# Shaping a minibinder for a CheW-like domain

The surface covered by this binder is a patch of β-strands bordered by loops and a short stretch of helix. It belongs to a CheW-like domain-containing protein from Viridilinea. The binder, a helical protein of 63 residues, meets it mainly through its first and third helices.

Target sequence: MMIEAKPTPSSTDAPLVVTFKVGRQIYALPLSAVLQVVRLPALTVVPGAPPGMCGMLNLRSTFIPVLDARIILGETSAISIESQVIILNASGDGQAEGGLLVDAVDIVRHYPSGSFAAVNGGDALVVGLLRDGAETAVVLDPAVLVMRAQRTA

Starting binder: SRAQRAYRALFRFYRAFNRYKRTGKGAEELRPAYERLREAAKGFPELSDFLREIEEAYRELAA

Here is the predicted structure of the unmutated complex.
């Protein structure tokens, strides 16, 4: 049986997003793809892991691969005590599927109606932009993040 | 490479373990996957503490 991948909502109401920072750039994920946020936990570096993976997290005996958002997104910043891991679920089943290490998680919000601009292009990770005045958040595809966190090569 | 074998063994183990915790299915795959991971992780002392955490989780699951 094939499970339908969760499509992007087509509703006129903008979904809630979680915003976060990596370097100087603001990013966003749909709130529905975020199970929880964990302050920088102890990560185990795994030899031979694919580029962009920074380690494994043991969250209450659930083992979660974690991506380094700085590497994935090409941002420059230092890890600090404010760094956090966003725990991802892209499939809608409530399972922790991967993690994303970011510089700071900001807020949960809506953006103004009509503020989403889809990005046409070759980077499947970035699905669009959200704008509020001078503020721009880059919207990421949680399914692509999970796929990258779960690569074997 | 040996490092890639260790990663792939870890990948196979954690997916099977998480699936079993979630669904109760696939118990027969756990022991072989765990043993492959232990063997592949030899020579990587940086994995020692994580393997102990895995063993602890595995023991709790059997209880």
């Amino acid at each position: 049986m094939m499970i339908e991948a969760k499509p992007t909502p087509s509703s006129t109401d903008a979904p809630l997003v979680v915003t976060f920072k990596v370097g100087r750039q603001i990013y966003a994920l749909p709130l529905s793809a975020v199970l929880q946020v964990v302050r920088l936990p102890a990560l185990t570096v795994v030899p031979g892991a694919p580029p962009g993976m920074c380690g494994m997290l043991n969250l209450r005996s659930t083992f979660i691969p974690v991506l380094d958002a700085r590497i994935i997104l090409g941002e420059t910043s230092a890890i600090s005590i404010e760094s956090q891991v966003i725990i991802l679920n892209a499939s809608g089943d409530g399972q922790a599927e991967g993690g994303l290490l970011v510089d700071a998680v900001d807020i949960v919000r809506h953006y103004p109606s009509g503020s989403f601009a889809a990005v046409n292009g070759g980077d499947a990770l970035v699905v669009g932009l959200l704008r509020d005045g001078a503020e721009t958040a880059v919207v990421l595809d949680p399914a692509v993040l999970v796929m990258r966190a779960q690569r074997t090569a | 490479s040996r490092a890639q074998r260790a990663y792939r063994a870890l990948f196979r183990f954690y997916r099977a373990f998480n699936r079993y915790k979630r669904t109760g299915k696939g118990a027969e795959e756990l022991r072989p996957a765990y043993e492959r991971l232990r063997e592949a992780a030899k020579g990587f002392p940086e994995l020692s503490d994580f393997l102990r955490e895995i063993e602890e989780a595995y023991r709790e699951l059997a209880a």

All structures here are computed, and the effect of each change is deduced from the predicted quality of the interface, never measured. Every change is made in the binder, and each mutant is compared with the working design, the best found so far.

## 1. Q4→E and F17→D

This mutant is predicted to bind far less strongly, and it has no reliably modelled position on the target. In the starting design, Q4 only grazes target G48, whereas F17 lies against target F63. Aspartate replaces that aromatic contact with a charge that is costly to bury. This is a plausible cause, although the paired changes cannot be separated here.

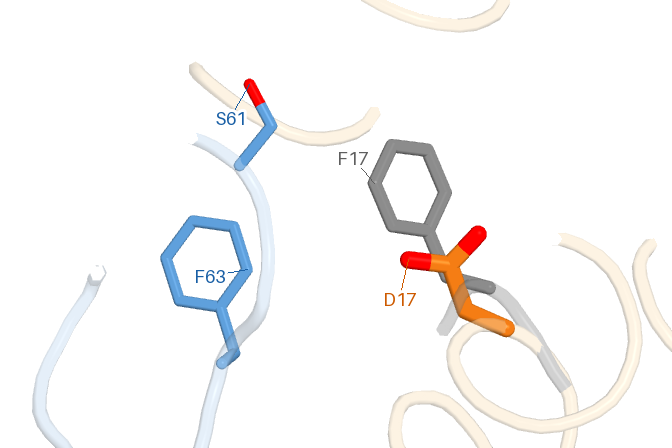
F17→D near target S61 and F63, with the old side chain in gray, the new one in orange and target residues in blue. Each close-up shows one of several predicted models, with close polar atoms joined by dashes; a bond that most other predictions lack is treated as absent in the text.

## 2. A3→P and E53→Q

The model suggests that these changes raise affinity. Proline, like alanine, rests on target P47, and glutamine keeps the hydrogen bond that glutamate makes to target N58. The contacts therefore do not explain the gain, though proline is often well accommodated at the start of a helix. Both changes enter the working design.

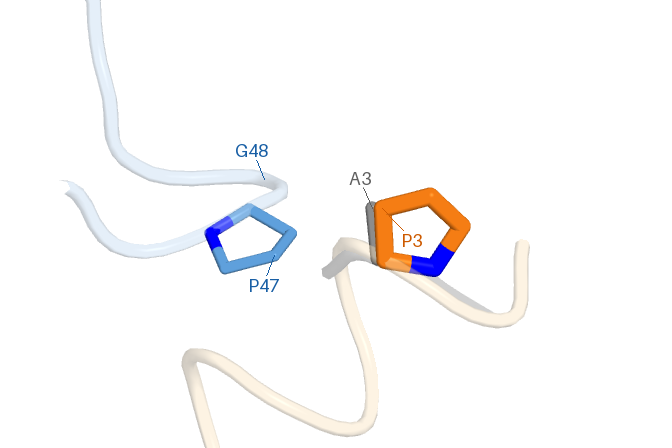
A3→P beside target P47 and G48.

## 3. P3→K and R8→I

The predicted effect on affinity is detrimental. Lysine still meets target P47, but brings a flexible, charged chain in place of a compact ring. Further along helix 1, isoleucine loses the light contact of R8 with target T152. Either difference could matter, and neither change is kept.

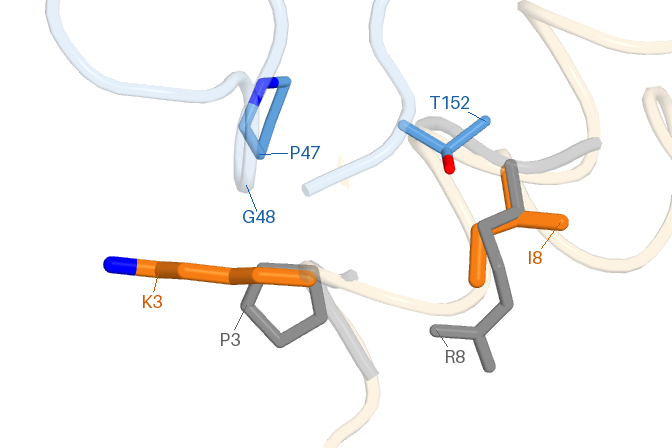
P3→K and R8→I with target P47, G48 and T152.

## 4. K21→N and A57→W

With these changes, predicted affinity falls steeply and the binder's placement becomes uncertain. In the working design, K21 on helix 1 donates hydrogen bonds to the backbone of target R60 and S61, while A57 on helix 3 sits against target F63. Asparagine may be too short to reach that loop, and tryptophan may be too large for the space alanine fills. The pair is discarded.

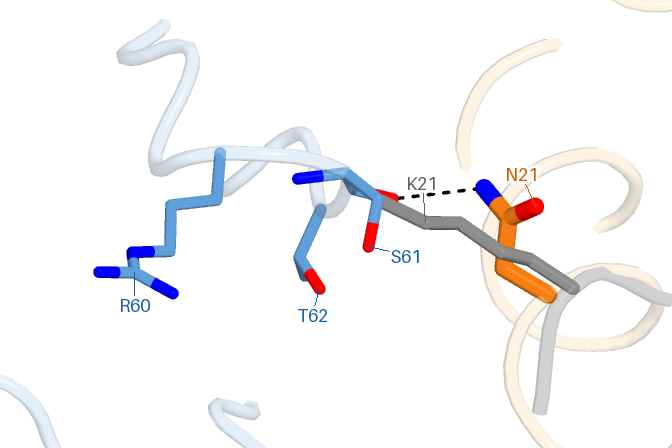
K21→N beside target R60, S61 and T62.

## 5. Q4→L and Y7→F

Introducing this pair is expected to leave affinity about the same. Leucine brushes target G48, as glutamine does. Phenylalanine retains the packing of Y7 against target V46, G48, A49, P50 and T152, but loses the contact with M53 and the hydrogen bond to the R151 backbone. Meanwhile, binder F11 gains contacts with target M53, M56 and P65, which may compensate. The working design is unchanged.

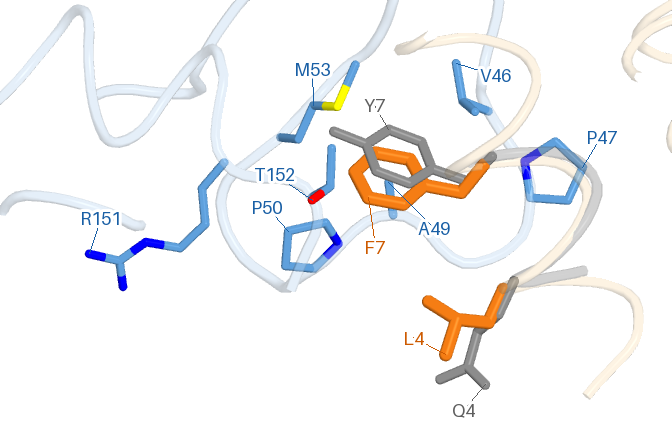
Y7→F and Q4→L among target V46, P47, A49, P50, M53, R151 and T152.

## 6. Y7→L and N18→D

This mutant is expected to bind much more weakly, and no dependable complex is obtained. Leucine lacks the broad ring that both tyrosine and phenylalanine lay against the target loop from V46 to P50. On the same helix, N18 hydrogen-bonds to the backbone of target F63, and aspartate lacks its donor group. Either loss could be responsible, and both changes are dropped.

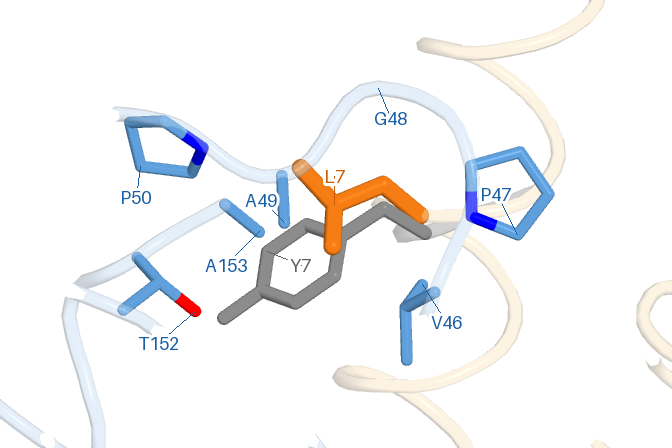
Y7→L facing target V46, P47, G48, A49, P50, T152 and A153.

## 7. L47→F and I54→A

The model suggests that these changes leave affinity far lower, with no trustworthy binding arrangement. Both lie on helix 3, where L47 contacts target V46 and P47, and I54 contacts target F63. Phenylalanine may crowd the first site, while alanine may leave a gap at the second. Keeping side chains nonpolar is evidently not enough, and the original residues stay.

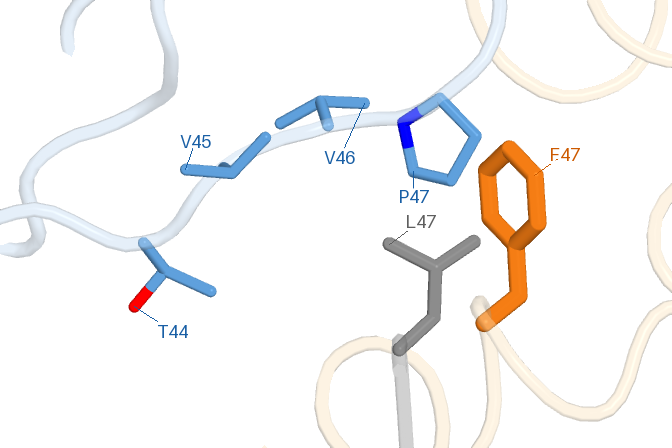
L47→F near target T44, V45, V46 and P47.

## 8. K21→H

The expected effect on affinity is strongly detrimental. Histidine rests against target S61, but the hydrogen bonds from lysine to the backbone of target R60 and S61 disappear. Because this change stands alone, the loss can be assigned to position 21. A long side chain with a charged, hydrogen-donating tip appears to suit this loop, so lysine is retained.

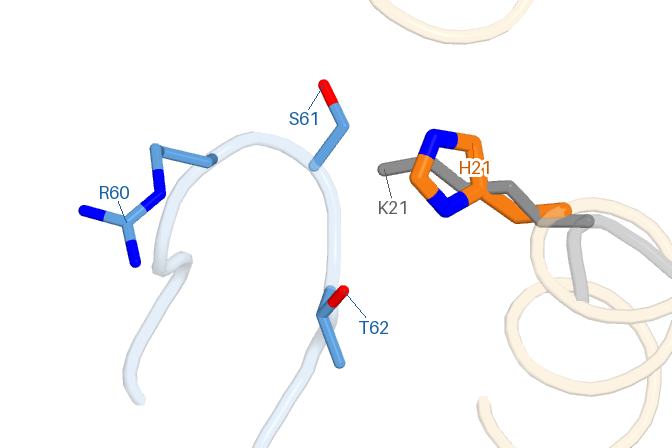
K21→H beside target R60, S61 and T62.

## 9. F11→L

Through this change, computed affinity holds roughly steady. Phenylalanine lies against target Q150, R151 and T152, whereas leucine reaches only T152. Elsewhere, binder K21 gains a hydrogen bond to target T62. An aromatic ring thus seems dispensable at position 11, but leucine offers no clear advantage and is not adopted.

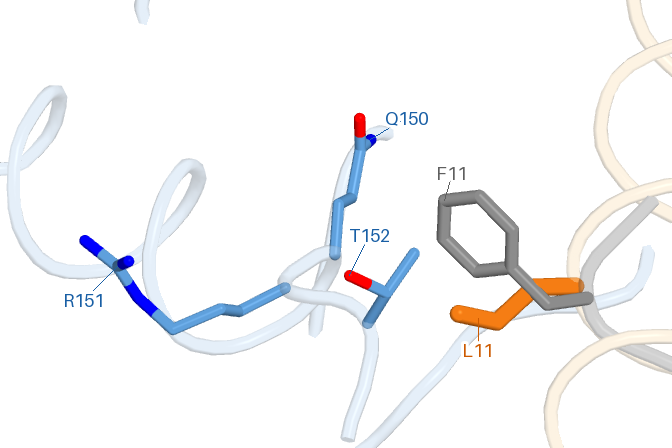
F11→L against target Q150, R151 and T152.

## 10. Q4→R

Introducing arginine keeps predicted affinity much where it was. It grazes target G48, as glutamine does, and also brushes target A153. Such glancing contacts at the rim of an interface probably contribute little. The working design keeps Q4.

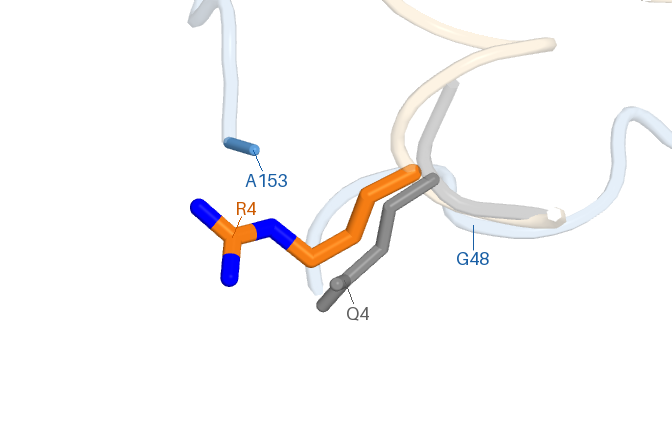
Q4→R near target G48 and A153.

## 11. A6→L

This mutant is predicted to bind more strongly. Alanine makes no lasting contact with the target, but leucine extends from helix 1 to the ring of target P47. Binder E46 gives up its packing on that proline, and binder K21 gains a hydrogen bond to target T62. That bond also appears with F11→L without a net benefit, so better nonpolar cover for P47 is the likelier explanation. L6 joins the working design.

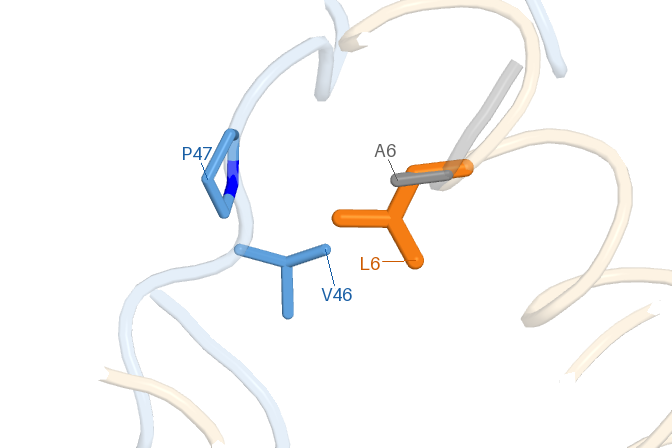
A6→L beside target V46 and P47.

## 12. P3→V and K21→I

The model suggests that this pair leaves affinity far lower, and it cannot place the binder with confidence. Valine replaces the proline that rests on target P47. Isoleucine has no polar group with which to reproduce the hydrogen bonds of K21 to target R60, S61 and T62. The histidine result makes position 21 the stronger suspect, although valine may contribute. Neither change is carried forward.

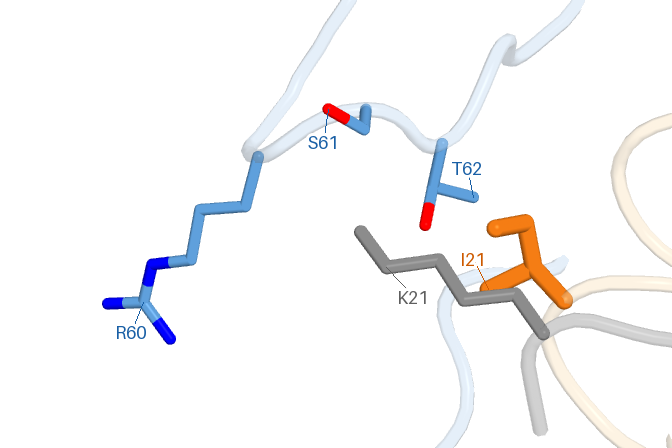
K21→I beside target R60, S61 and T62.

## 13. F11→M and Y14→V

The predicted effect on affinity is beneficial. Methionine preserves the contacts of F11 with target Q150 and T152 and also reaches P65. Valine, one helical turn away, keeps the contact of Y14 with target M56 but exchanges P65 for F63. Binder R15 loses a hydrogen bond to target Q150.

The smaller side chains may share this nonpolar surface more comfortably than the aromatic rings, though neither change can be credited alone. Both enter the working design.

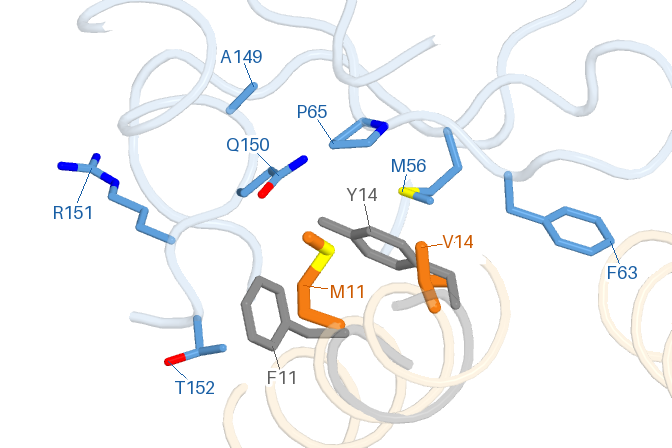
F11→M and Y14→V with target M56, F63, P65, A149, Q150, R151 and T152.

## 14. L10→E

With this single change, modelled affinity falls sharply. Leucine nestles against target V46 and M56, while glutamate only skims V46. Binder M11 also loses target T152, and new packing between binder R15 and target Q150 does not make up the difference. The likely reason is that valine and methionine offer a carboxylate nothing in return for the water it must shed. L10 stays.

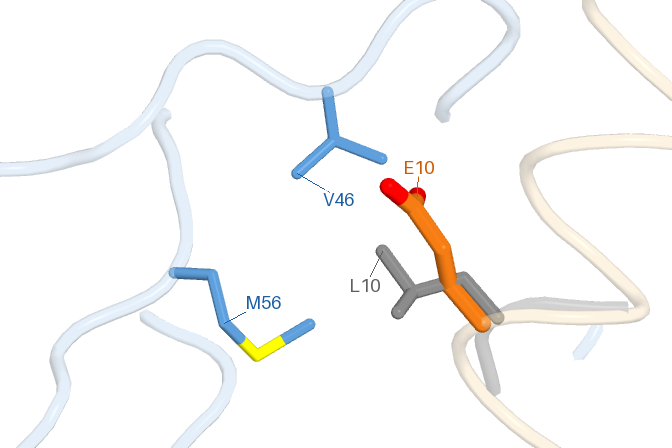
L10→E facing target V46 and M56.

## 15. Q4→E and E46→Q

Introducing these changes is predicted to preserve affinity, more or less. Before and after, binder position 4 only brushes target G48, and binder position 46 only brushes target P47. Charge seems to matter little at these peripheral sites, and the working design is unchanged. The tolerance of Q4→E here also points to F17→D as the cause of the loss in mutant 1, although the background now differs.

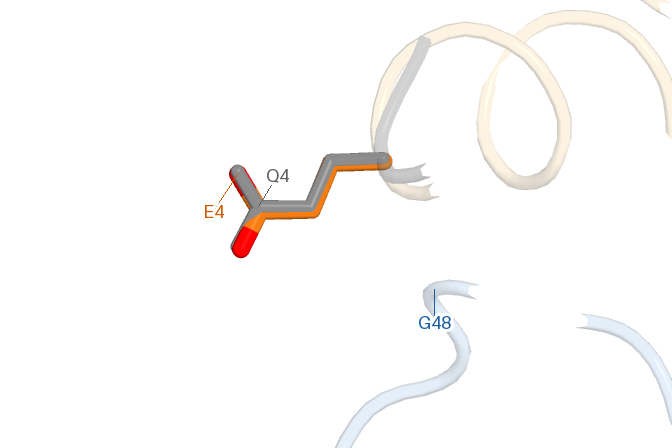
Q4→E near target G48.

## 16. R15→M and I54→M

This mutant is expected to bind about as strongly as the working design. R15, here modelled with a hydrogen bond to the backbone of target Q150, gives way to a methionine that packs against the same residue. At position 54, methionine maintains the contact with target F63. Unlike the alanine of mutant 7, it preserves nonpolar bulk, which may be what that site needs. Neither change is adopted.

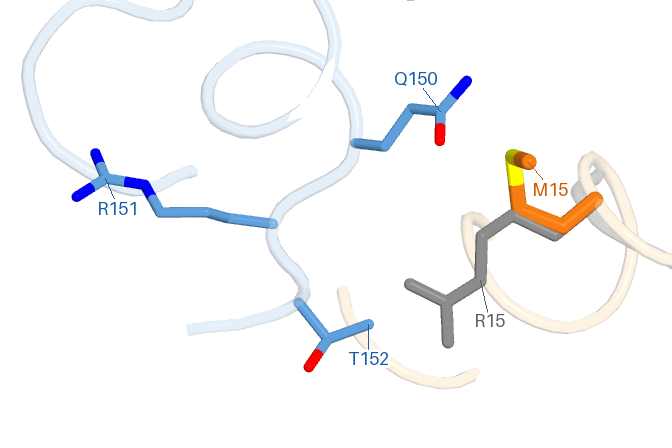
R15→M beside target Q150, R151 and T152.

## 17. E46→D

The model suggests that this change leaves affinity essentially where it was. The shorter aspartate loses the faint contact of glutamate with target P47. Since binder P3, L6, F44 and L47 already surround that proline, position 46 probably has little to add. E46 remains.

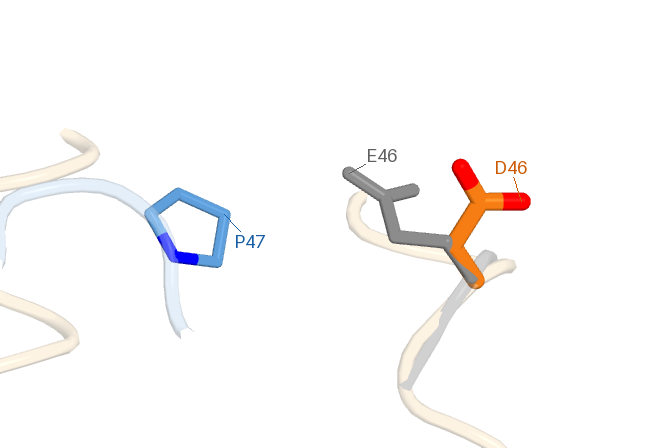
E46→D near target P47.

## 18. V14→I and Q53→E

Little effect on affinity is expected. Isoleucine contacts target M56 and F63 just as valine does, and glutamate keeps the hydrogen bond to target N58. Binder Y7 loses its hydrogen bond to the backbone of target R151, again with no clear net cost. The tolerated return to E53 hints that A3→P supplied the gain in mutant 2, but does not establish it. The working design stands.

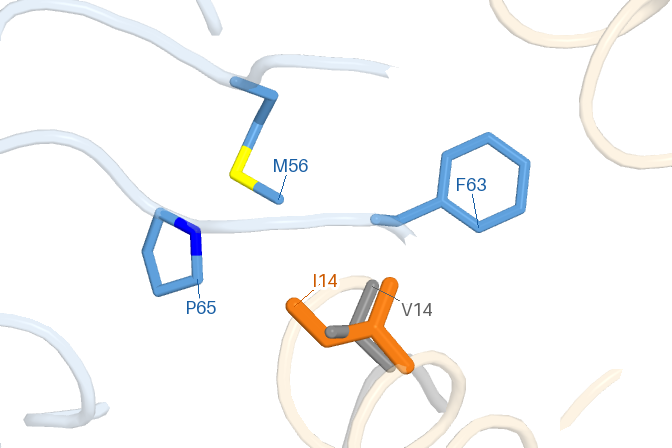
V14→I with target M56, F63 and P65.

## The final design

The best design is mutant 13, which carries A3→P, A6→L, F11→M, Y14→V and E53→Q. Its interface is modelled with confidence, and it is predicted to bind far more strongly than the starting design.

Final binder: SRPQRLYRALMRFVRAFNRYKRTGKGAEELRPAYERLREAAKGFPELSDFLRQIEEAYRELAA

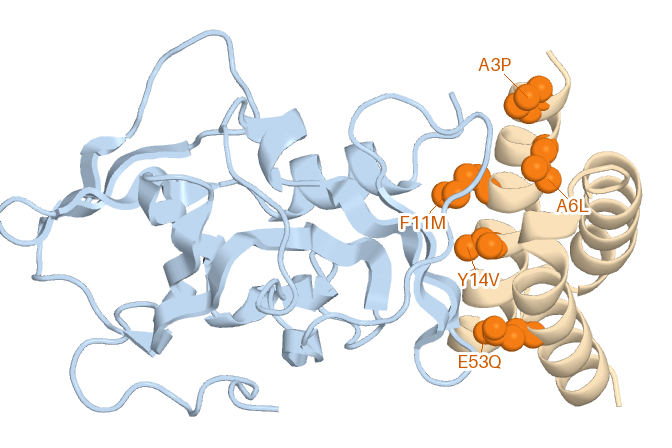
The final complex, with the target in pale blue, the binder in pale orange and side chains that differ from the start as orange spheres.

## What this target wants from a binder

The predictions favor a well-fitted nonpolar face across binder helices 1 and 3. Target P47 is best covered by P3 and L6, alongside F44 and L47, and the adjoining loop suits an aromatic ring at position 7, whose hydroxyl appears optional. Target V46 and M56 call for a nonpolar side chain such as leucine at position 10. Target F63 is enclosed by binder V14, F17, F50, I54 and A57. Methionine at position 11 paired with valine or isoleucine at 14 is preferred to the original aromatic pair.

Among polar contacts, the predictions most clearly favor lysine at position 21, reaching the target loop around S61 and T62. The final model also has hydrogen bonds from binder N18 to the target F63 backbone and from binder Q53 to target N58, as well as a salt bridge from binder R22 to target D93. None of these is tested in isolation. Binder positions 4 and 46 tolerate variation.

The predictions argue against replacing K21 or placing an acidic residue at position 10, and probably at 17. On the weaker evidence of paired changes, they also discourage removing the ring at 7 or the hydrogen-bond donor at 18, shrinking 54, and enlarging 47 or 57.